# Reshaping a nanobody against a helix-turn-helix protein

The target is a helix-turn-helix domain protein from Actinomycetes, possibly just one domain of it: MDTRITPAVVPERHLYRIPEAIRLLSMSRSVIYEQIRAGRLATVKQGRTRLVPAIAINQYVELLMSESGGSYGEAA

The starting nanobody: QVQLVESGGGLVQAGGSLRLSCAASGYVDSIKLYGWFRQAPGKEREGVAAMLTAYEYPLYADSVKGRFTISRDKGKNTVYLQMDSLKPEDTATYYCAADLSGGSSGRFFHWGQGTQVTVSS

Backbone model:
Amino acid sequence: MDTRITPAVVPERHLYRIPEAIRLLSMSRSVIYEQIRAGRLATVKQGRTRLVPAIAINQYVELLMSESGGSYGEAA
Amino acid sequence: QVQLVESGGGLVQAGGSLRLSCAASGYVDSIKLYGWFRQAPGKEREGVAAMLTAYEYPLYADSVKGRFTISRDKGKNTVYLQMDSLKPEDTATYYCAADLSGGSSGRFFHWGQGTQVTVSS
């Protein structure tokens, strides 16, 4: 008997549009573009449309967690 | 204001399992990202698992993929880390963390006090 421990069925979506990535990452449009410009959030272009691959979401959160291991991670 | 309290740590034999809990209280609706971190003596604190709350989107460090599972009970404002197939190298103090700012700082803002996990061979 298999145990269906299915994380939310987001893995069937390989690419996110910017509004979807904004919602998923809970950040503003200006902030997400700052992160893209800084090279922290990877994107691909499909024609004129900028898309965020699922792996880029994962790598971005891993980056945030790596940075949180630094100087401040505690509430004042 | 948000408070995080970890529990569920303990001593377990290699190959065993533990479930950690992180009970959140205060302004919990403002939490956008939960993280589990661990720190072993003499090592830097490292991320283990995370959950973006918008779609309860889970993420895992490569070292724990397939062994650890993050989950959430919204009704109890509690995040869990199910740890299976434990190894001695998983021995560490485990911390729950929450980011309320939605990435404006890019850093976890609030931390729990930690719970010890010890895996014996």

The site is a largely hydrophobic, helical surface. The binder's CDR2 covers target L24, L25, I57 and V61, with hydrogen bonds to R23 and N58. CDR1 reaches target S26 and V61, while CDR3 and the framework meet M65 and S68. Numbering is sequential along each chain.

Nothing here was measured: all structures and effects on binding are computed. Each variant is compared with the parent sequence, the best design so far.

## L33S + A54V + G102H

The L33S + A54V + G102H variant is a drop, predicted to bind far worse. No reliable complex emerges. In the parent, binder L33 rests on target V61, binder A54 meets L24, and G102 grazes the S26 region. Serine gives up a hydrophobic contact and the other swaps add bulk, but their effects can't be separated.

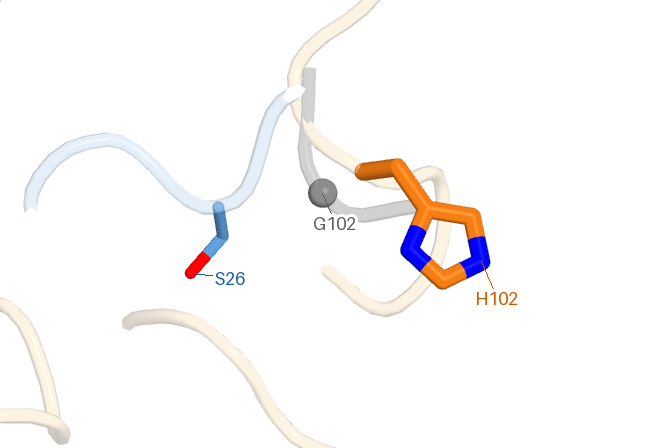
G102H near target S26, with the old side chain in gray, the new one in orange and target residues in blue. Throughout, dashed lines are the polar contacts of just the one model drawn; the description keeps to bonds found in a majority of the models.

## A54F + E56D

Relative to the parent, A54F + E56D makes an equivalent predicted binder. Phenylalanine keeps the contact with target L24 and adds R23, but binder Y55 loses its hold on that arginine, so the changes may cancel. Neither acid at position 56 engages the target consistently.

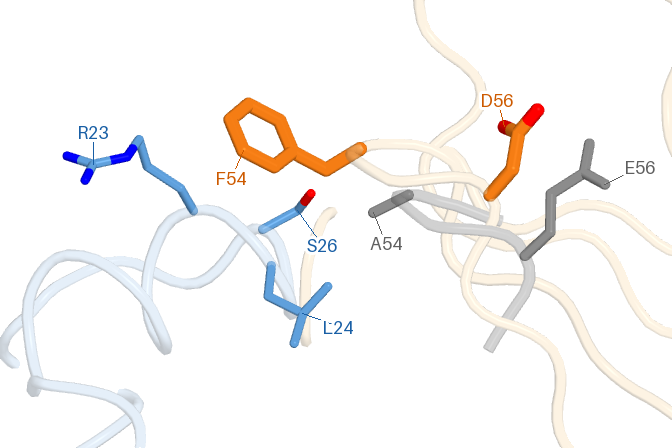
A54F + E56D with target R23, L24 and S26.

## Y57W + D99I + G106P

With Y57W + D99I + G106P, the complex is expected to form more readily. In CDR2, tryptophan keeps tyrosine's hydrogen bond to target N58 and its contacts with L24 and I57, trading V10 for P11, Y16 and A54. In CDR3, P106 settles against target M27, V31 and L64, where glycine only skimmed L64. I99 brushes L64 too.

The binder repositions, bringing framework E44 and R45 to target G70 while Y55 leaves R23. Broader hydrophobic coverage plausibly helps, though no single swap can claim the gain. All three carry forward.

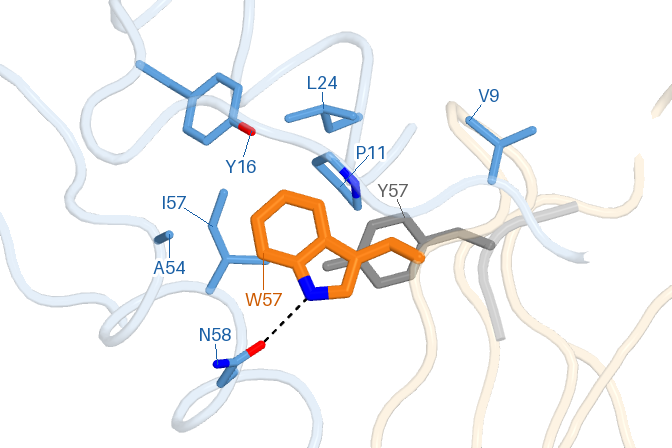
Y57W among target P11, Y16, L24, A54, I57 and N58.

## L52A

The L52A variant is a drop, with weaker predicted binding. This CDR2 leucine lies against target L25 and V61, whereas alanine only just reaches L24. The binder moves and loses its framework contacts with target G70. A methyl group seems too small for this hydrophobic patch.

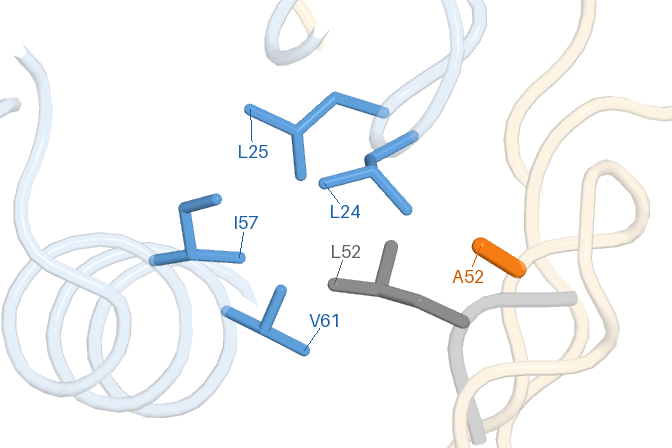
L52A with target L24, L25, I57 and V61.

## A50P

Relative to the parent, A50P makes a far poorer predicted binder, with no dependable placement on the target. Binder A50 sits against target M65. Proline removes a backbone NH and restricts the chain, which may distort the strand leading into CDR2.

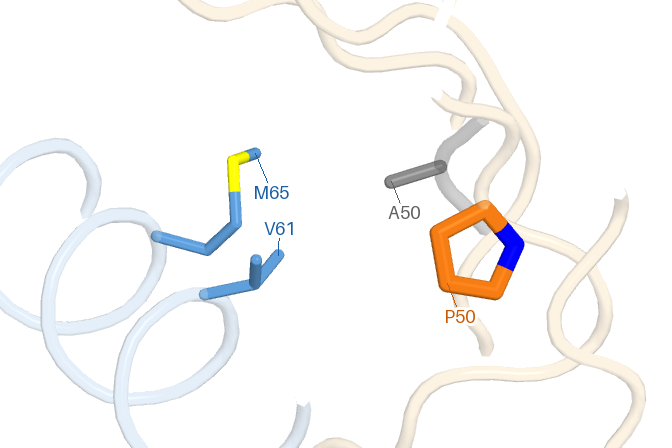
A50P beside target V61 and M65.

## E56I + F108L

After E56I + F108L, the complex should form less readily in the model. Binder F108 spans target L64, M65 and S68, but leucine retains only S68. I56 loses glutamate's faint touch on target A8 and V9, and R45 loses its backbone bonds to the target, although I99 moves closer to L64. The missing ring is the likelier cause, but it isn't tested alone.

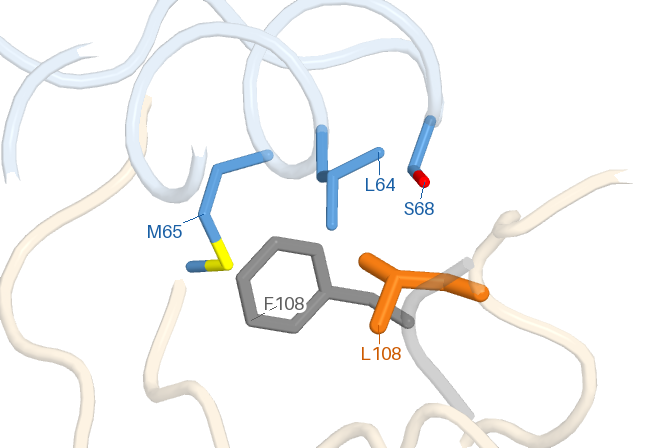
F108L with target L64, M65 and S68.

## G102S + G103H

The G102S + G103H variant brings no predicted gain or loss. Like the glycines they replace, these CDR3 residues merely skim target S26 and V31, respectively. Binder Y55 and P58 slip off target P11 and V10 at no apparent net cost.

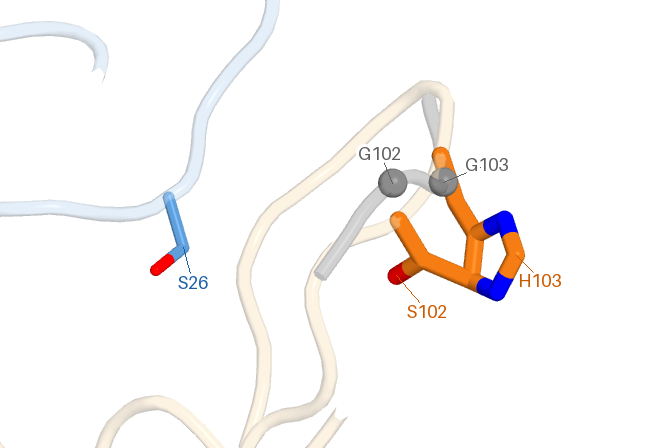
G102S + G103H near target S26.

## L52F

Relative to the parent, L52F makes a poorer predicted binder. The ring adds target L24 and I57 to leucine's L25 and V61. However, the binder shifts, its A54 leaves target L24, and R45 loses its bond to target G70. Touching more residues doesn't ensure a better fit: phenylalanine may be bulky enough to displace its neighbors.

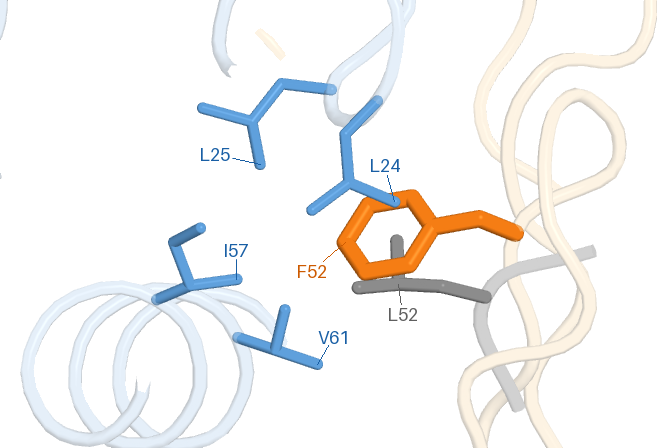
L52F among target L24, L25, I57 and V61.

## G35L + L52G

With G35L + L52G, the complex is expected to form far less readily, and no convincing arrangement appears. Glycine removes the side chain that met target L25 and V61, going further than alanine did. Leucine at binder position 35 may also crowd the space near target M65.

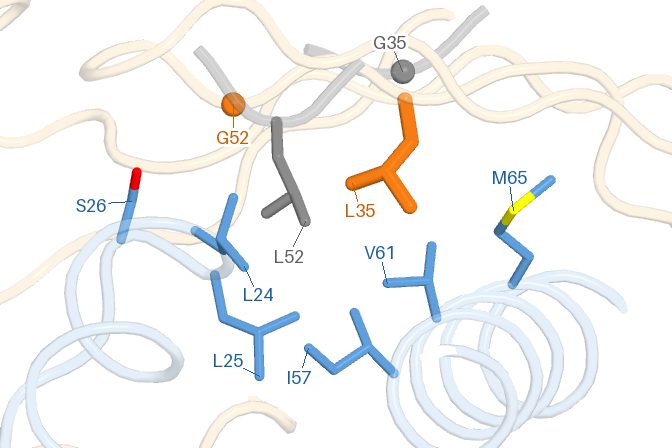
G35L + L52G with target L24, L25, V61 and M65.

## A50H + L52N

The A50H + L52N variant is a drop, predicted to bind far worse. Its position on the target is unresolved. Both swaps put polar groups where nonpolar ones served, facing target M65 and the L25/V61 patch. Burying them without hydrogen-bond partners would be costly.

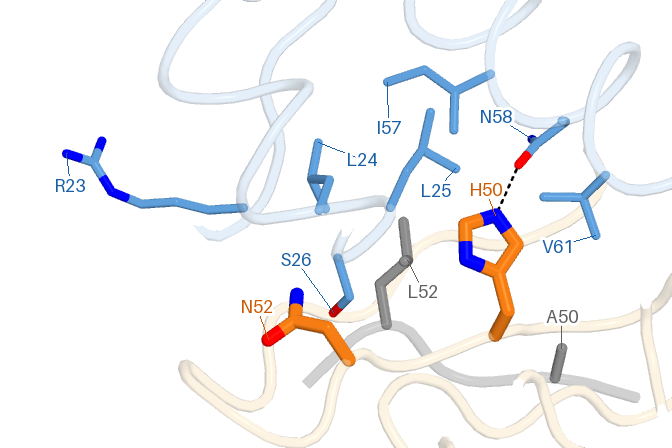
A50H + L52N with target L24, L25, I57 and V61.

## K32I + L52I

Relative to the parent, K32I + L52I makes a better predicted binder. In CDR1, I32 keeps lysine's contact with target S26 and adds M27, a natural partner for a nonpolar side chain. I52 retains target L25 and V61 and picks up L24 without adding volume. As the binder adjusts, I99 closes on target L64, while Y55 and P58 leave P11 and V10. Both swaps join the parent sequence.

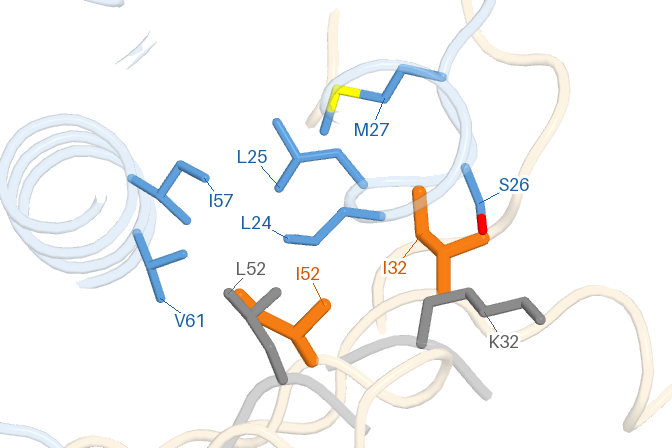
K32I + L52I with target L24, L25, S26, M27 and V61.

## L33P

After L33P, the modelled complex forms less readily. Proline meets target L25 in place of V61. Binder P106 gains target Q35, but I32 loses M27 and W57 loses L24. Constraining CDR1 here appears to unsettle contacts beyond the swap itself.

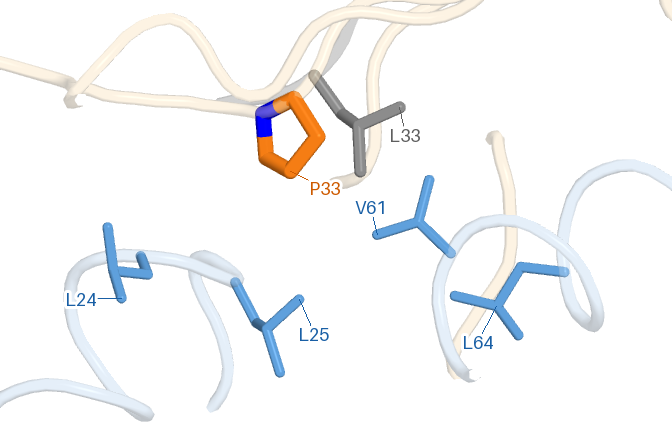
L33P with target L24, L25, V61 and L64.

## I32V

The I32V variant is a drop, with weaker computed binding. One carbon shorter, valine keeps target S26 but misses M27. CDR3 rearranges: P106 leaves target M27 and V31, and F108 leaves L64. New contacts from binder R107 and F109 don't compensate. Isoleucine's extra reach seems to matter.

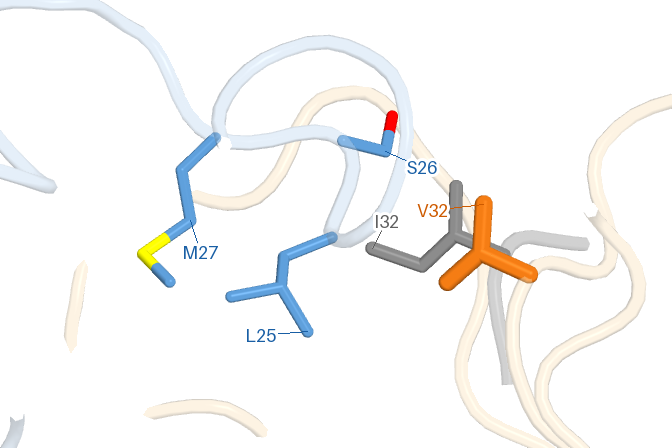
I32V beside target L25, S26 and M27.

## G35F + W57M

Relative to the parent, G35F + W57M makes a far poorer predicted binder, with no trustworthy complex. Methionine lacks both the broad ring that covers target Y16, L24 and I57 and the NH that can bond to N58. Phenylalanine also adds bulk near target M65. Either could be responsible.

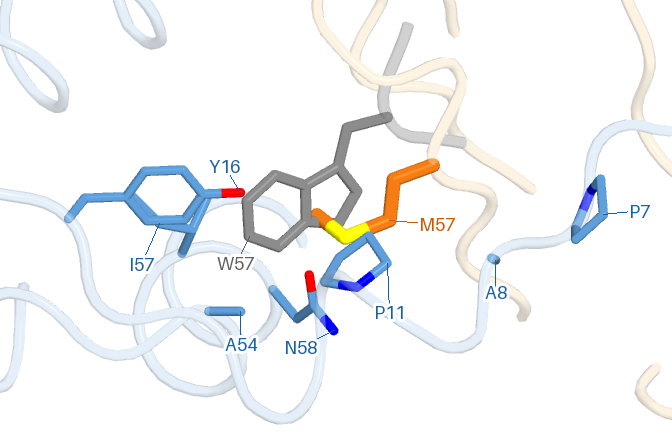
W57M with target Y16, A54, I57 and N58.

## I32Y + L33G + I99G

With I32Y + L33G + I99G, the complex is expected to form far less readily. The model can't place this binder with confidence. The glycines remove side chains that met target V61 and L64, while tyrosine may be too large for isoleucine's spot beside S26 and M27.

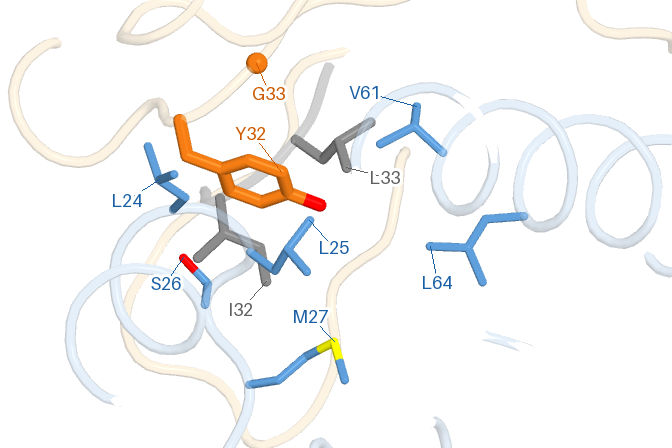
I32Y + L33G with target S26, M27, V61 and L64.

## I99D + G103D

The I99D + G103D variant shows no predicted gain or loss. D99 gives up target L64. D103, where glycine only grazed target V31, now meets M27, S28 and V31, hydrogen-bonding to the side chain and backbone of S28. Binder G102 and R107 also gain contacts, but I32 and P106 lose target M27, and W57 loses L24. New polar bonds may offset lost packing, and the parent stays.

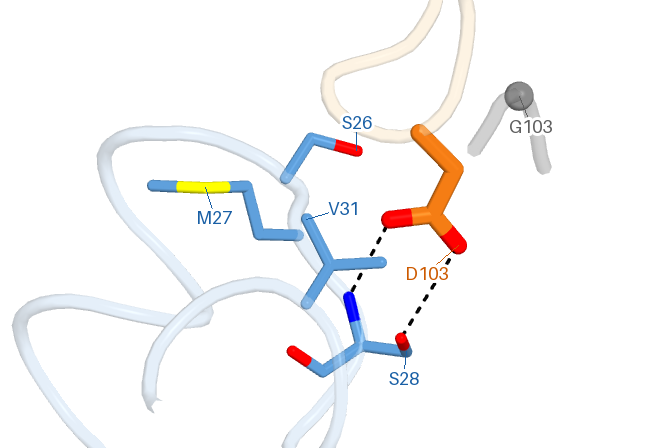
G103D with target S26, M27, S28 and V31.

## L33I

Relative to the parent, L33I makes a better predicted binder. Both side chains rest on target V61, so the contacts don't explain the gain. Branching closer to the backbone might improve the fit or steady CDR1. I33 carries forward.

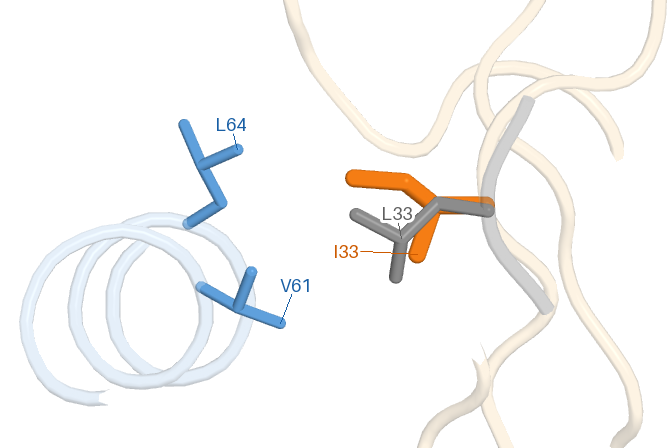
L33I beside target V61 and L64.

## I32K + I52L + W57Y

After I32K + I52L + W57Y, which restores three starting residues, the complex is predicted to form less readily. K32 loses target M27, and both L52 and the unchanged I33 lose V61. Y57 still bonds to target N58 but gives up Y16, A54 and I57. This supports the earlier swaps as a group.

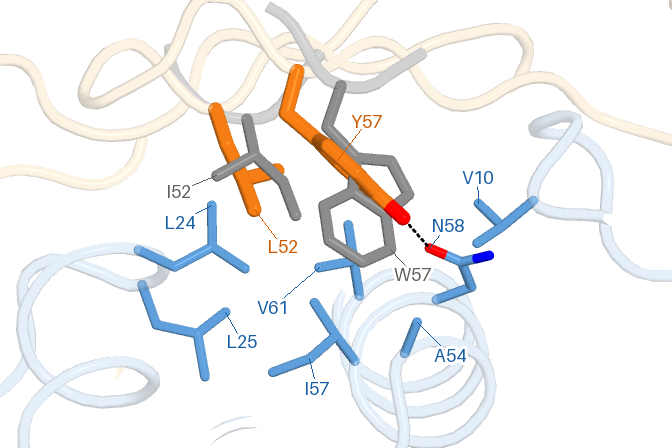
I52L + W57Y with target V10, L24, A54, I57, N58 and V61.

## P58G + S101T

The P58G + S101T variant offers no predicted gain or loss. G58 forms a backbone hydrogen bond with target V9, where proline had no stable contact. T101 bonds to the backbone of target S26, which serine only brushed. Binder M51 and E56 also engage the target's N-terminal stretch. The contacts don't explain why these additions bring no benefit, and the parent stands.

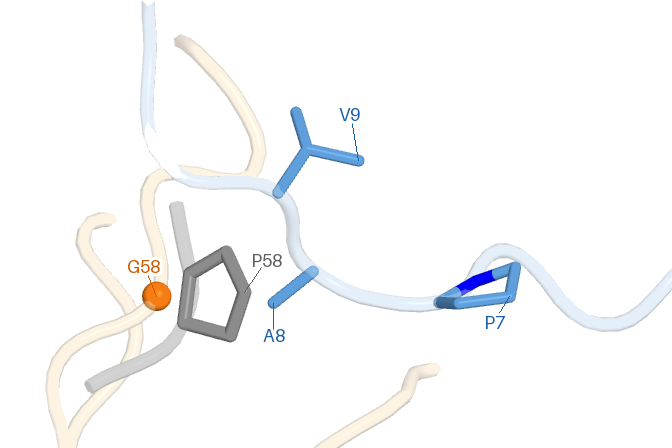
P58G near target P7, A8 and V9.

## What this target wants

The best design carries K32I + L33I + L52I + Y57W + D99I + G106P: QVQLVESGGGLVQAGGSLRLSCAASGYVDSIIIYGWFRQAPGKEREGVAAMITAYEWPLYADSVKGRFTISRDKGKNTVYLQMDSLKPEDTATYYCAAILSGGSSPRFFHWGQGTQVTVSS

It is predicted to bind far better than the starting nanobody, with a confidently modelled interface.

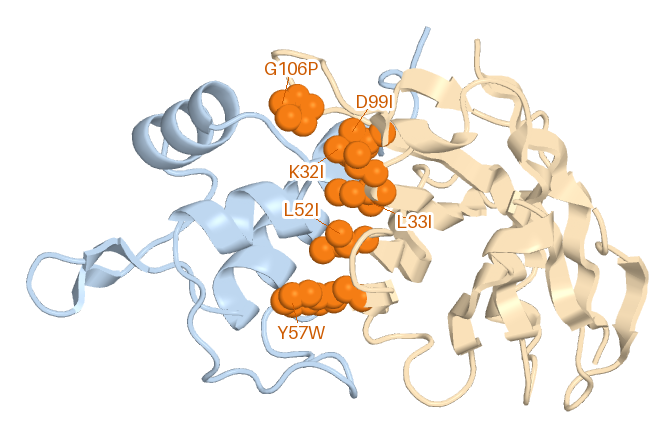
The final complex, with the target in pale blue, the binder in pale orange and changed side chains as orange spheres.

The predictions favor closely fitted hydrophobic side chains: isoleucine at binder position 32 for target M27, at 33 for V61, and at 52 for L24 and V61. They also favor tryptophan at 57, covering target Y16, L24 and I57 while bonding to N58.

In CDR3, the preferred design places P106 against target M27 and V31, and F108 across L64, M65 and S68. I99 meets target L64, though it can be traded away alongside G103D. Framework F37, E44, R45 and W111 cover the target from M65 to G70.

The predictions argue against proline at binder positions 33 and 50, valine at 32, and alanine or phenylalanine at 52. Bulk at 35 and polar groups at 33, 50 or 52 also look risky, though they appear only in combinations. Extra hydrogen bonds around the edge bring no net predicted gain, so the fit against the target's hydrophobic helices comes first.